# Editing a nanobody against an NAD(P)H-dependent oxidoreductase

The nanobody covers a patch of loops and helices on an NAD(P)H-dependent oxidoreductase, where two tryptophans and a tyrosine offer broad rings and a glycine-rich loop offers backbone hydrogen bonds.

Target: MAHNILIAYFSASGVTAHAAQAMADAVGADLFEIRPQQPYTAADLDWRNKQSRSSREMTDPDARPAMAAPAPDLAGYDTVFVGFPIWWGVEPRVVDTFLDSCDFTGKTLIPFATSGGSGMPYAQNHLQTTYPALPWRTGARVGIDDAAAWAQRALQG

Starting binder: QVQLQESGGGLVQAGGSLRLSCTTSGFISSILILSWFRQAPGEEREFVGRILVGIDDIRYADSVKGRFTISRDNAKNTFYLQMNSLKTEDTAVYYCAAYDGSSYEFYWGQGTQVTVSS

The two are predicted to dock like this:
């Protein structure tokens, strides 16, 4: 039986998008792609360059890159998954732009990462410290092969 | 792969000091973050502090600000946590962790026990 579920995600290489699609198929969720207004180029994503756009964003805790489209109204959803690749240990800042723009009152909010395996506690702590009032549940690192099963389990907890 | 080894844990009286060390080895050239976490029995791992490698931007959890200091010795590939004014609530297993930008993975040490007695 479908819950009113949204999966919001940012995807740079497509890995998170594929995981989010598999989750949506498994649990009957709607999808929202968190897209930056200015797409990231390959040079922007070069973490070895401390002056690349992604490195500058990730070393600035206040960075909030604009989204290409406004987030949907959450009134119809009970549960929101928020998915991302791990950048510099945590969520890309455009995910924080999405979080800033929504009202999560009365919702369940579950993060998932598609990289950074054992580093999910670091990213989860960062989310909860940055947004202590949001209704976080414990998230996980997911792969494309296990994302669907994980999403089903996460809804039960 | 990067390997991490903590040392310097032990028993200390409240109000005392202790310095933890974390030695990194292996593929360390792509490490972007070095961090300390701690875990008390039955609790989840709690963030203590971290340094962004190359930029030397240091952040601490509020619970330890002003008492704990992070530093590095790049020549020894060693990452330190100086803990002063210790309280019984600081009792935990302390882990160092490293975020590797090339693999997008965190690597964790085995932990070192810190016990603060009243």
């Amino acid at each position: 039986m479908a819950h009113n579920i949204l999966i919001a995600y940012f995807s740079a290489s497509g890995v998170t998008a594929h995981a989010a699609q598999a989750m949506a198929d498994a649990v009957g969720a709607d999808l929202f792609e968190i897209r930056p207004q200015q797409p990231y180029t390959a040079a922007d994503l070069d973490w070895r360059n401390k002056q690349s756009r992604s490195s500058r964003e990730m070393t600035d805790p206040d960075a909030r890159p604009a989204m290409a489209a406004p987030a949907p109204d959450l009134a119809g959803y009970d549960t929101v998954f928020v998915g991302f690749p791990i950048w510099w240990g945590v969520e890309p800042r455009v995910v924080d732009t999405f979080l800033d723009s929504c009202d999560f009152t009365g919702k369940t909010l579950i993060p998932f990462a598609t990289s950074g395996g054992s580093g999910m506690p670091y990213a989860q702590n960062h989310l909860q410290t940055t947004y202590p009032a949001l209704p976080w549940r414990t998230g996980a690192r997911v792969g494309i092969d296990d994302a669907a099963a994980w999403a089903q389990r996460a809804l039960q907890g | 792969q990067v390997q991490l080894q903590e040392s310097g844990g032990g028993l200390v009286q409240a109000g005392g000091s202790l310095r933890l060390s974390c030695t990194t080895s292996g593929f360390i050239s792509s490490i972007l973050i070095l961090s300390w976490f701690r875990q008390a029995p039955g609790e989840e791992r709690e963030f203590v502090g971290r340094i962004l490698v190359g930029i030397d931007d240091i952040r601490y959890a509020d619970s330890v600000k002003g008492r704990f200091t992070i530093s590095r010795d790049n020549a020894k590939n060693t990452f330190y946590l100086q803990m002063n004014s210790l309280k019984t609530e600081d009792t935990a297993v302390y882990y160092c962790a490293a975020y590797d930008g090339s693999s997008y993975e965190f690597y964790w040490g085995q932990g070192t026990q810190v016990t603060v007695s009243s």

All structures and binding outcomes here, however plausible, are computed predictions rather than measurements. Numbering is sequential along each chain, and residues belong to the binder unless marked as the target's. Each candidate is made from the parent, the best design so far.

## S35D/Y99A

Q: S35 in CDR1 rests against target Y122. Y99 in CDR3 touches target I86, W88 and G89, hydrogen-bonding to that loop's backbone. Does S35D/Y99A loosen the binder's hold?

A: Yes, the predicted hold is reduced, and no reliable pose emerges. Losing the ring may cost packing, or aspartate's charge may be poorly accommodated.

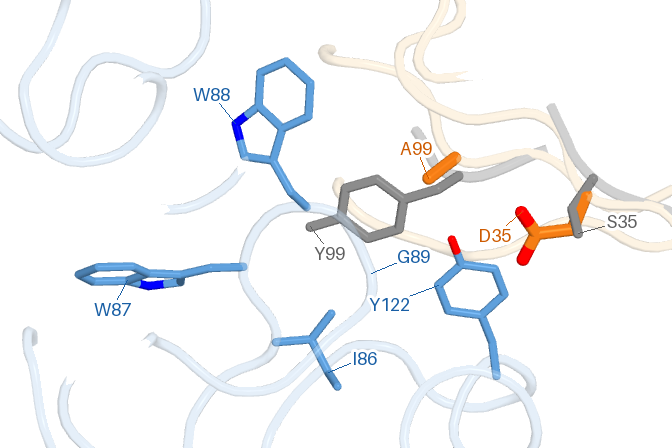
S35D/Y99A on the parent's pose near target I86, W88 and Y122, with old side chains gray, new ones orange and target residues blue. Only one of the repeated predictions is pictured each time, with dashes for its possible hydrogen bonds; the text goes by what most predictions agree on, which may be fewer bonds.

## S102E/Y104G

Q: In CDR3, S102 touches target W47, and Y104 shares a backbone hydrogen bond with target G116. Does S102E/Y104G reduce affinity?

A: No, predicted affinity increases, and this becomes the parent. E102 still touches target W47 and adds a salt bridge to target R48, while G104 keeps the backbone bond, which needs no side chain. The charge pair plausibly helps, though neither edit is isolated.

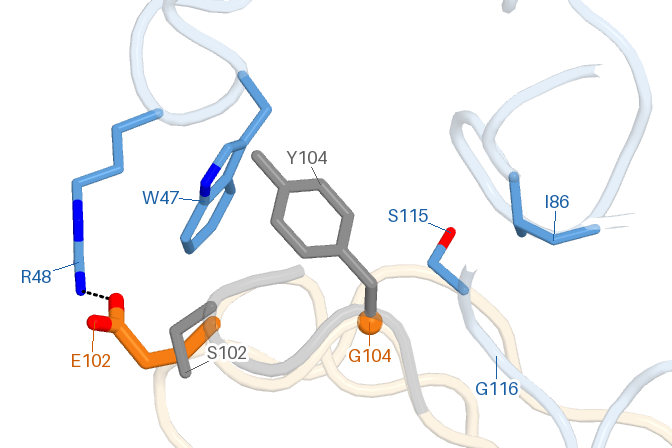
S102E/Y104G beside target W47, R48 and G116.

## I55N/I58T/D100S/E102R

Q: I55 in CDR2 touches target T59 and W88, and E102 pairs with target R48. I58 (CDR2) and D100 (CDR3) make no lasting contact. Does I55N/I58T/D100S/E102R damage the interface?

A: Yes, binding is predicted to suffer, with no dependable pose. Arginine may repel target R48, but the other edits could contribute.

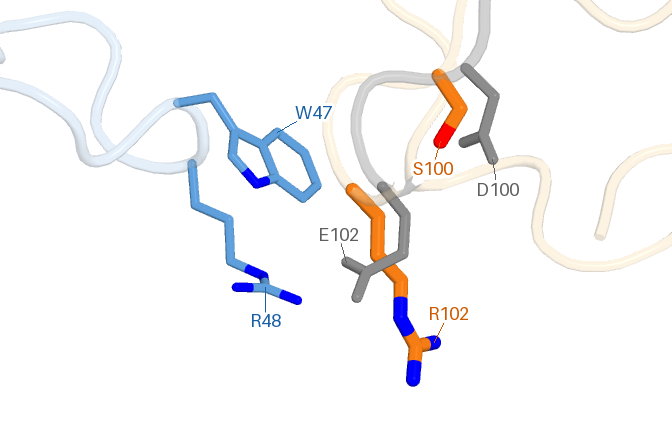
D100S/E102R near target W47 and R48.

## Y99L

Q: Y99 lies against the target loop bearing I86, W88 and G89. How does Y99L compare with the parent in affinity?

A: It falls short in the prediction and cannot be placed reliably. Leucine is hydrophobic too, so this lone edit suggests that tyrosine's flat ring, reach or hydroxyl matters.

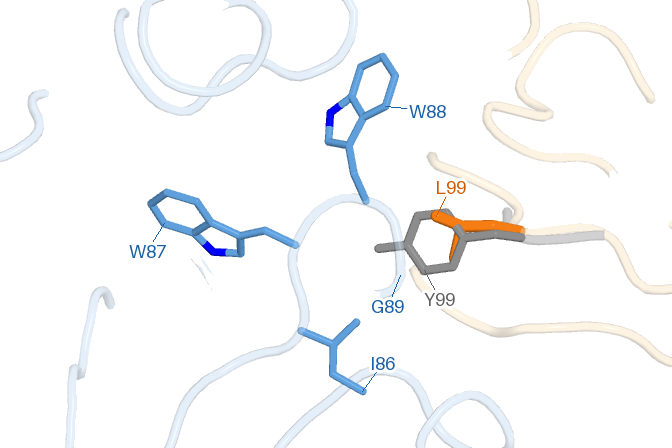
Y99L beside target I86, W88 and G89.

## L32F/S35I

Q: In CDR1, L32 touches target W47 and W88, and S35 meets target Y122. Is L32F/S35I an upgrade?

A: No, it is a large predicted downgrade, without a settled pose. Both side chains grow, and either may crowd the target's rings.

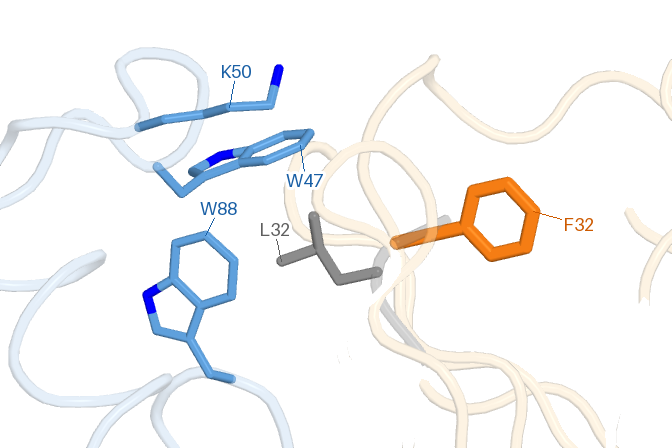
L32F near target W47, K50 and W88.

## S29D/G54I

Q: Neither S29 in CDR1 nor G54 in CDR2 touches the target consistently. Does S29D/G54I weaken the hold?

A: No, the modelled hold becomes firmer, and both edits carry forward. I54 reaches target K50 and W88, D29 makes no lasting contact, and I33 loses touch with target W88. Isoleucine's added nonpolar surface may explain the gain, though D29 could contribute.

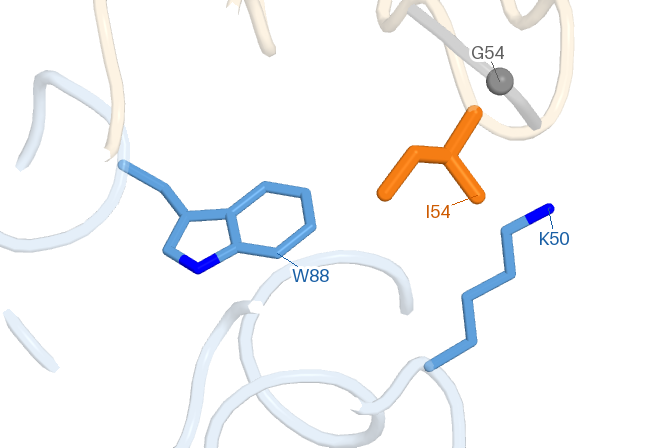
G54I beside target K50 and W88.

## I33F/I55N/D57S/G104E

Q: I33 in CDR1 touches target Y122, I55 meets target T59, and G104 grazes target G116. D57 in CDR2 has no regular partner. Does I33F/I55N/D57S/G104E reduce affinity?

A: No, computed affinity rises, making this the parent. F33 meets target Y122, N55 only brushes target T59, S57 stays free, and E104 hydrogen-bonds to the backbone of target G116. Elsewhere, R59 reaches target H126 and E105 bonds to target S118, while F47, R50 and Y99 give up some contact. Ring packing and the new hydrogen bonds may outweigh those losses.

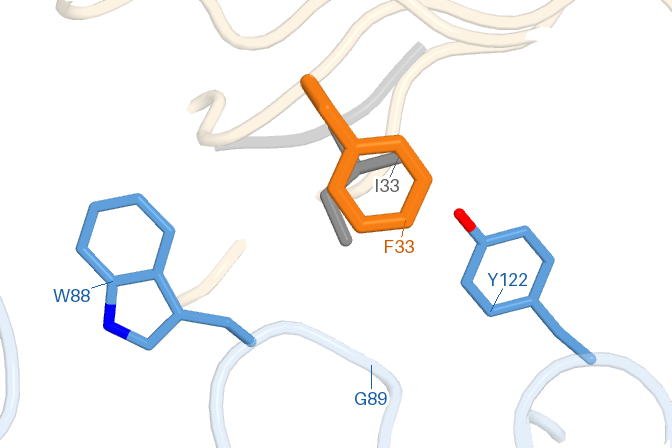
I33F near target W88, G89 and Y122.

## F33L/N55P

Q: F33 rests on target Y122, while N55 skims target T59. Does F33L/N55P harm the interface?

A: Yes, predicted binding suffers greatly. L33 and P55 touch the same partners, and F47 and R50 regain contacts, but R59 leaves target H126, and E104 and E105 lose their hydrogen bonds. Removing the ring or stiffening CDR2 with proline may shift how the binder sits.

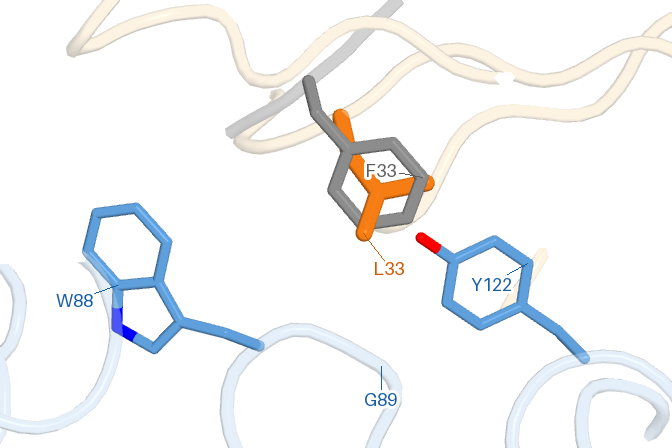
F33L near target W88, G89 and Y122.

## R50F/E105T

Q: R50 in CDR2 grazes target Y122, and E105 in CDR3 hydrogen-bonds to target S118. How does R50F/E105T compare with the parent?

A: Its predicted affinity falls far short, and its placement is uncertain. Threonine may be too short to keep the bond, or a rigid ring may fit poorly where flexible arginine sits.

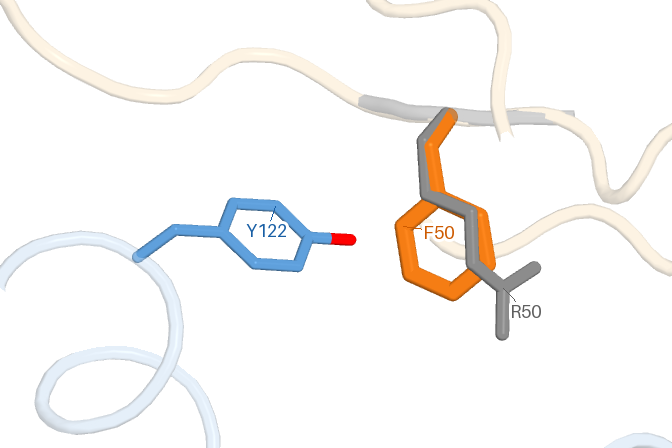
R50F on the parent's pose beside target Y122.

## I58T

Q: I58 in CDR2 has no consistent partner on the target. Is I58T an upgrade?

A: Yes, it is a predicted upgrade and joins the parent. T58 has no partner either, so contacts do not explain the gain. The same edit appears in the losing I55N/I58T/D100S/E102R candidate, showing that a group can hide a useful member.

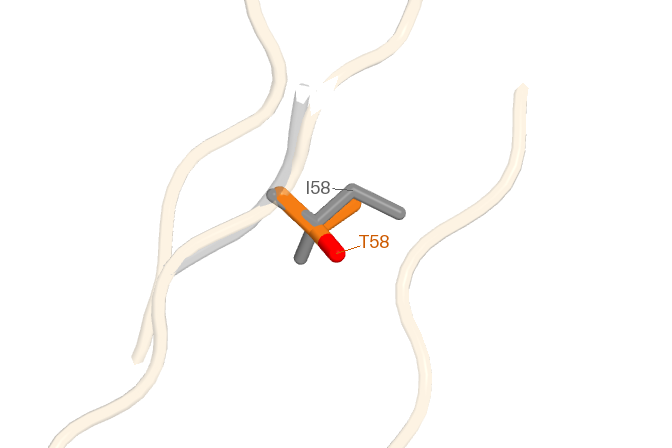
I58T, with no target residue near enough to draw.

## R50F/L52R

Q: R50 lightly touches target Y122, and L52 in CDR2 leans on target T59. Does R50F/L52R loosen the hold?

A: Yes, the predicted hold is much reduced, with no trustworthy pose. Both candidates carrying R50F fare badly, but putting a charge in place of leucine's nonpolar contact could also be responsible.

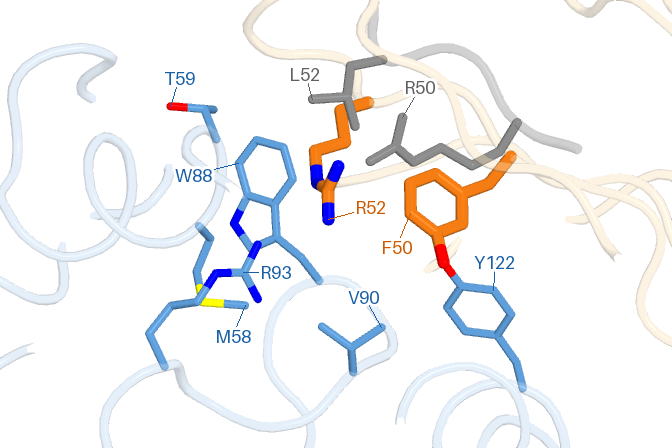
R50F/L52R near target T59, W88, R93 and Y122.

## F33W/E102Y

Q: F33 contacts target Y122, while E102 touches target W47 and pairs with target R48. Does F33W/E102Y reduce affinity?

A: Yes, expected affinity drops sharply, and no clear pose emerges. Tyrosine cannot supply the salt bridge, and tryptophan may be too bulky.

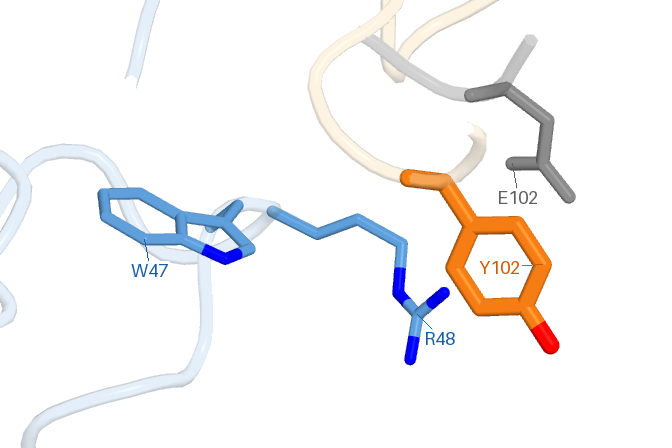
E102Y beside target W47 and R48.

## R59W

Q: R59 in CDR2 lies against target H126 and hydrogen-bonds to target T129, both in a helix. Does R59W damage the interface?

A: Yes, modelled binding suffers. W59 touches both residues but lacks the hydrogen bond, suggesting that arginine's polar tip suits this spot better than a large ring.

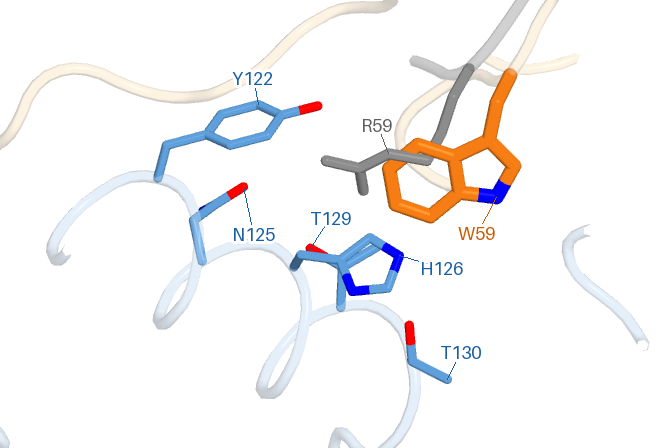
R59W near target N125, H126 and T129.

## F33I/E102S

Q: F33 sits against target Y122, and E102 engages target W47 and R48. How does F33I/E102S, which restores the starting residues, compare with the parent?

A: It falls far short in predicted affinity. I33 touches target W88 and Y122, but S102 merely grazes target W47 and R48. R59 and E104 lose hydrogen bonds, while I54, Y99 and E105 gain contacts. The missing salt bridge, ring or both probably outweigh those gains.

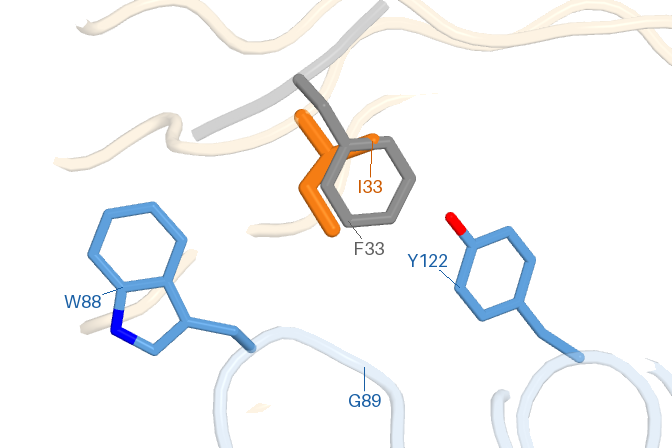
F33I near target W88, G89 and Y122.

## F33L/L52I/E102R/E104G

Q: F33 meets target Y122, L52 touches target T59, E102 pairs with target R48, and E104 bonds to target G116. Is F33L/L52I/E102R/E104G an upgrade?

A: No, it is a steep predicted downgrade, with no reliable placement. Repulsion from target R48 and loss of the ring are plausible causes, but the edits cannot be separated.

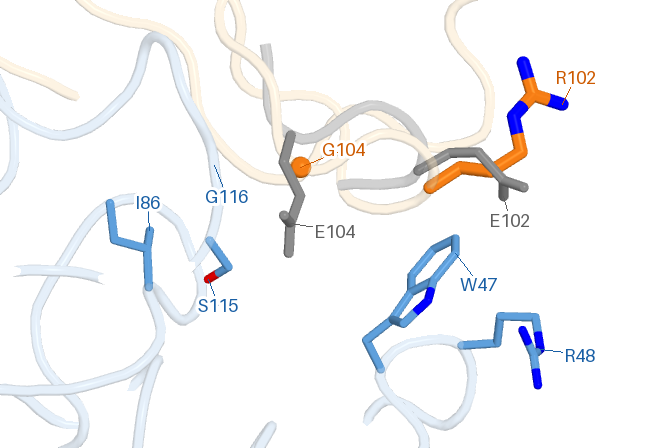
E102R/E104G near target W47, R48 and G116.

## What this target wants

The best design is the I58T candidate, which carries S29D/I33F/G54I/I55N/D57S/I58T/S102E/Y104E relative to the start. Its predicted binding is far better than the starting design's, and its interface is modelled with confidence.

Final binder: QVQLQESGGGLVQAGGSLRLSCTTSGFIDSILFLSWFRQAPGEEREFVGRILVINDSTRYADSVKGRFTISRDNAKNTFYLQMNSLKTEDTAVYYCAAYDGESEEFYWGQGTQVTVSS

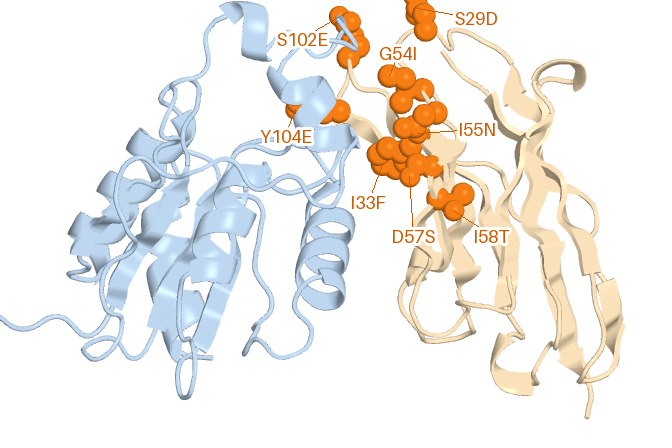
The final complex, with the target pale blue, the binder pale orange and side chains that differ from the start as orange spheres.

The predictions favor aromatic rings around target Y122, supplied by F33 and framework residues F37 and F47, along with F106 in CDR3. They also favor Y99 against target W88 and G89. Medium-sized nonpolar side chains extend the packing: L32 on target W47 and W88, L52 on target T59, and I54 on target K50.

The favored polar partners are an acidic E102 for target R48, E104 and E105 for hydrogen bonds to target G116 and S118, and the long R59 for target H126 and T129. Threonine is preferred to isoleucine at binder position 58, for reasons the contacts do not reveal.

Single edits give the clearest predictions of what to avoid: Y99L and R59W. Combined edits argue more tentatively against removing E102's negative charge, replacing F33 or R50, and enlarging L32 and S35 together.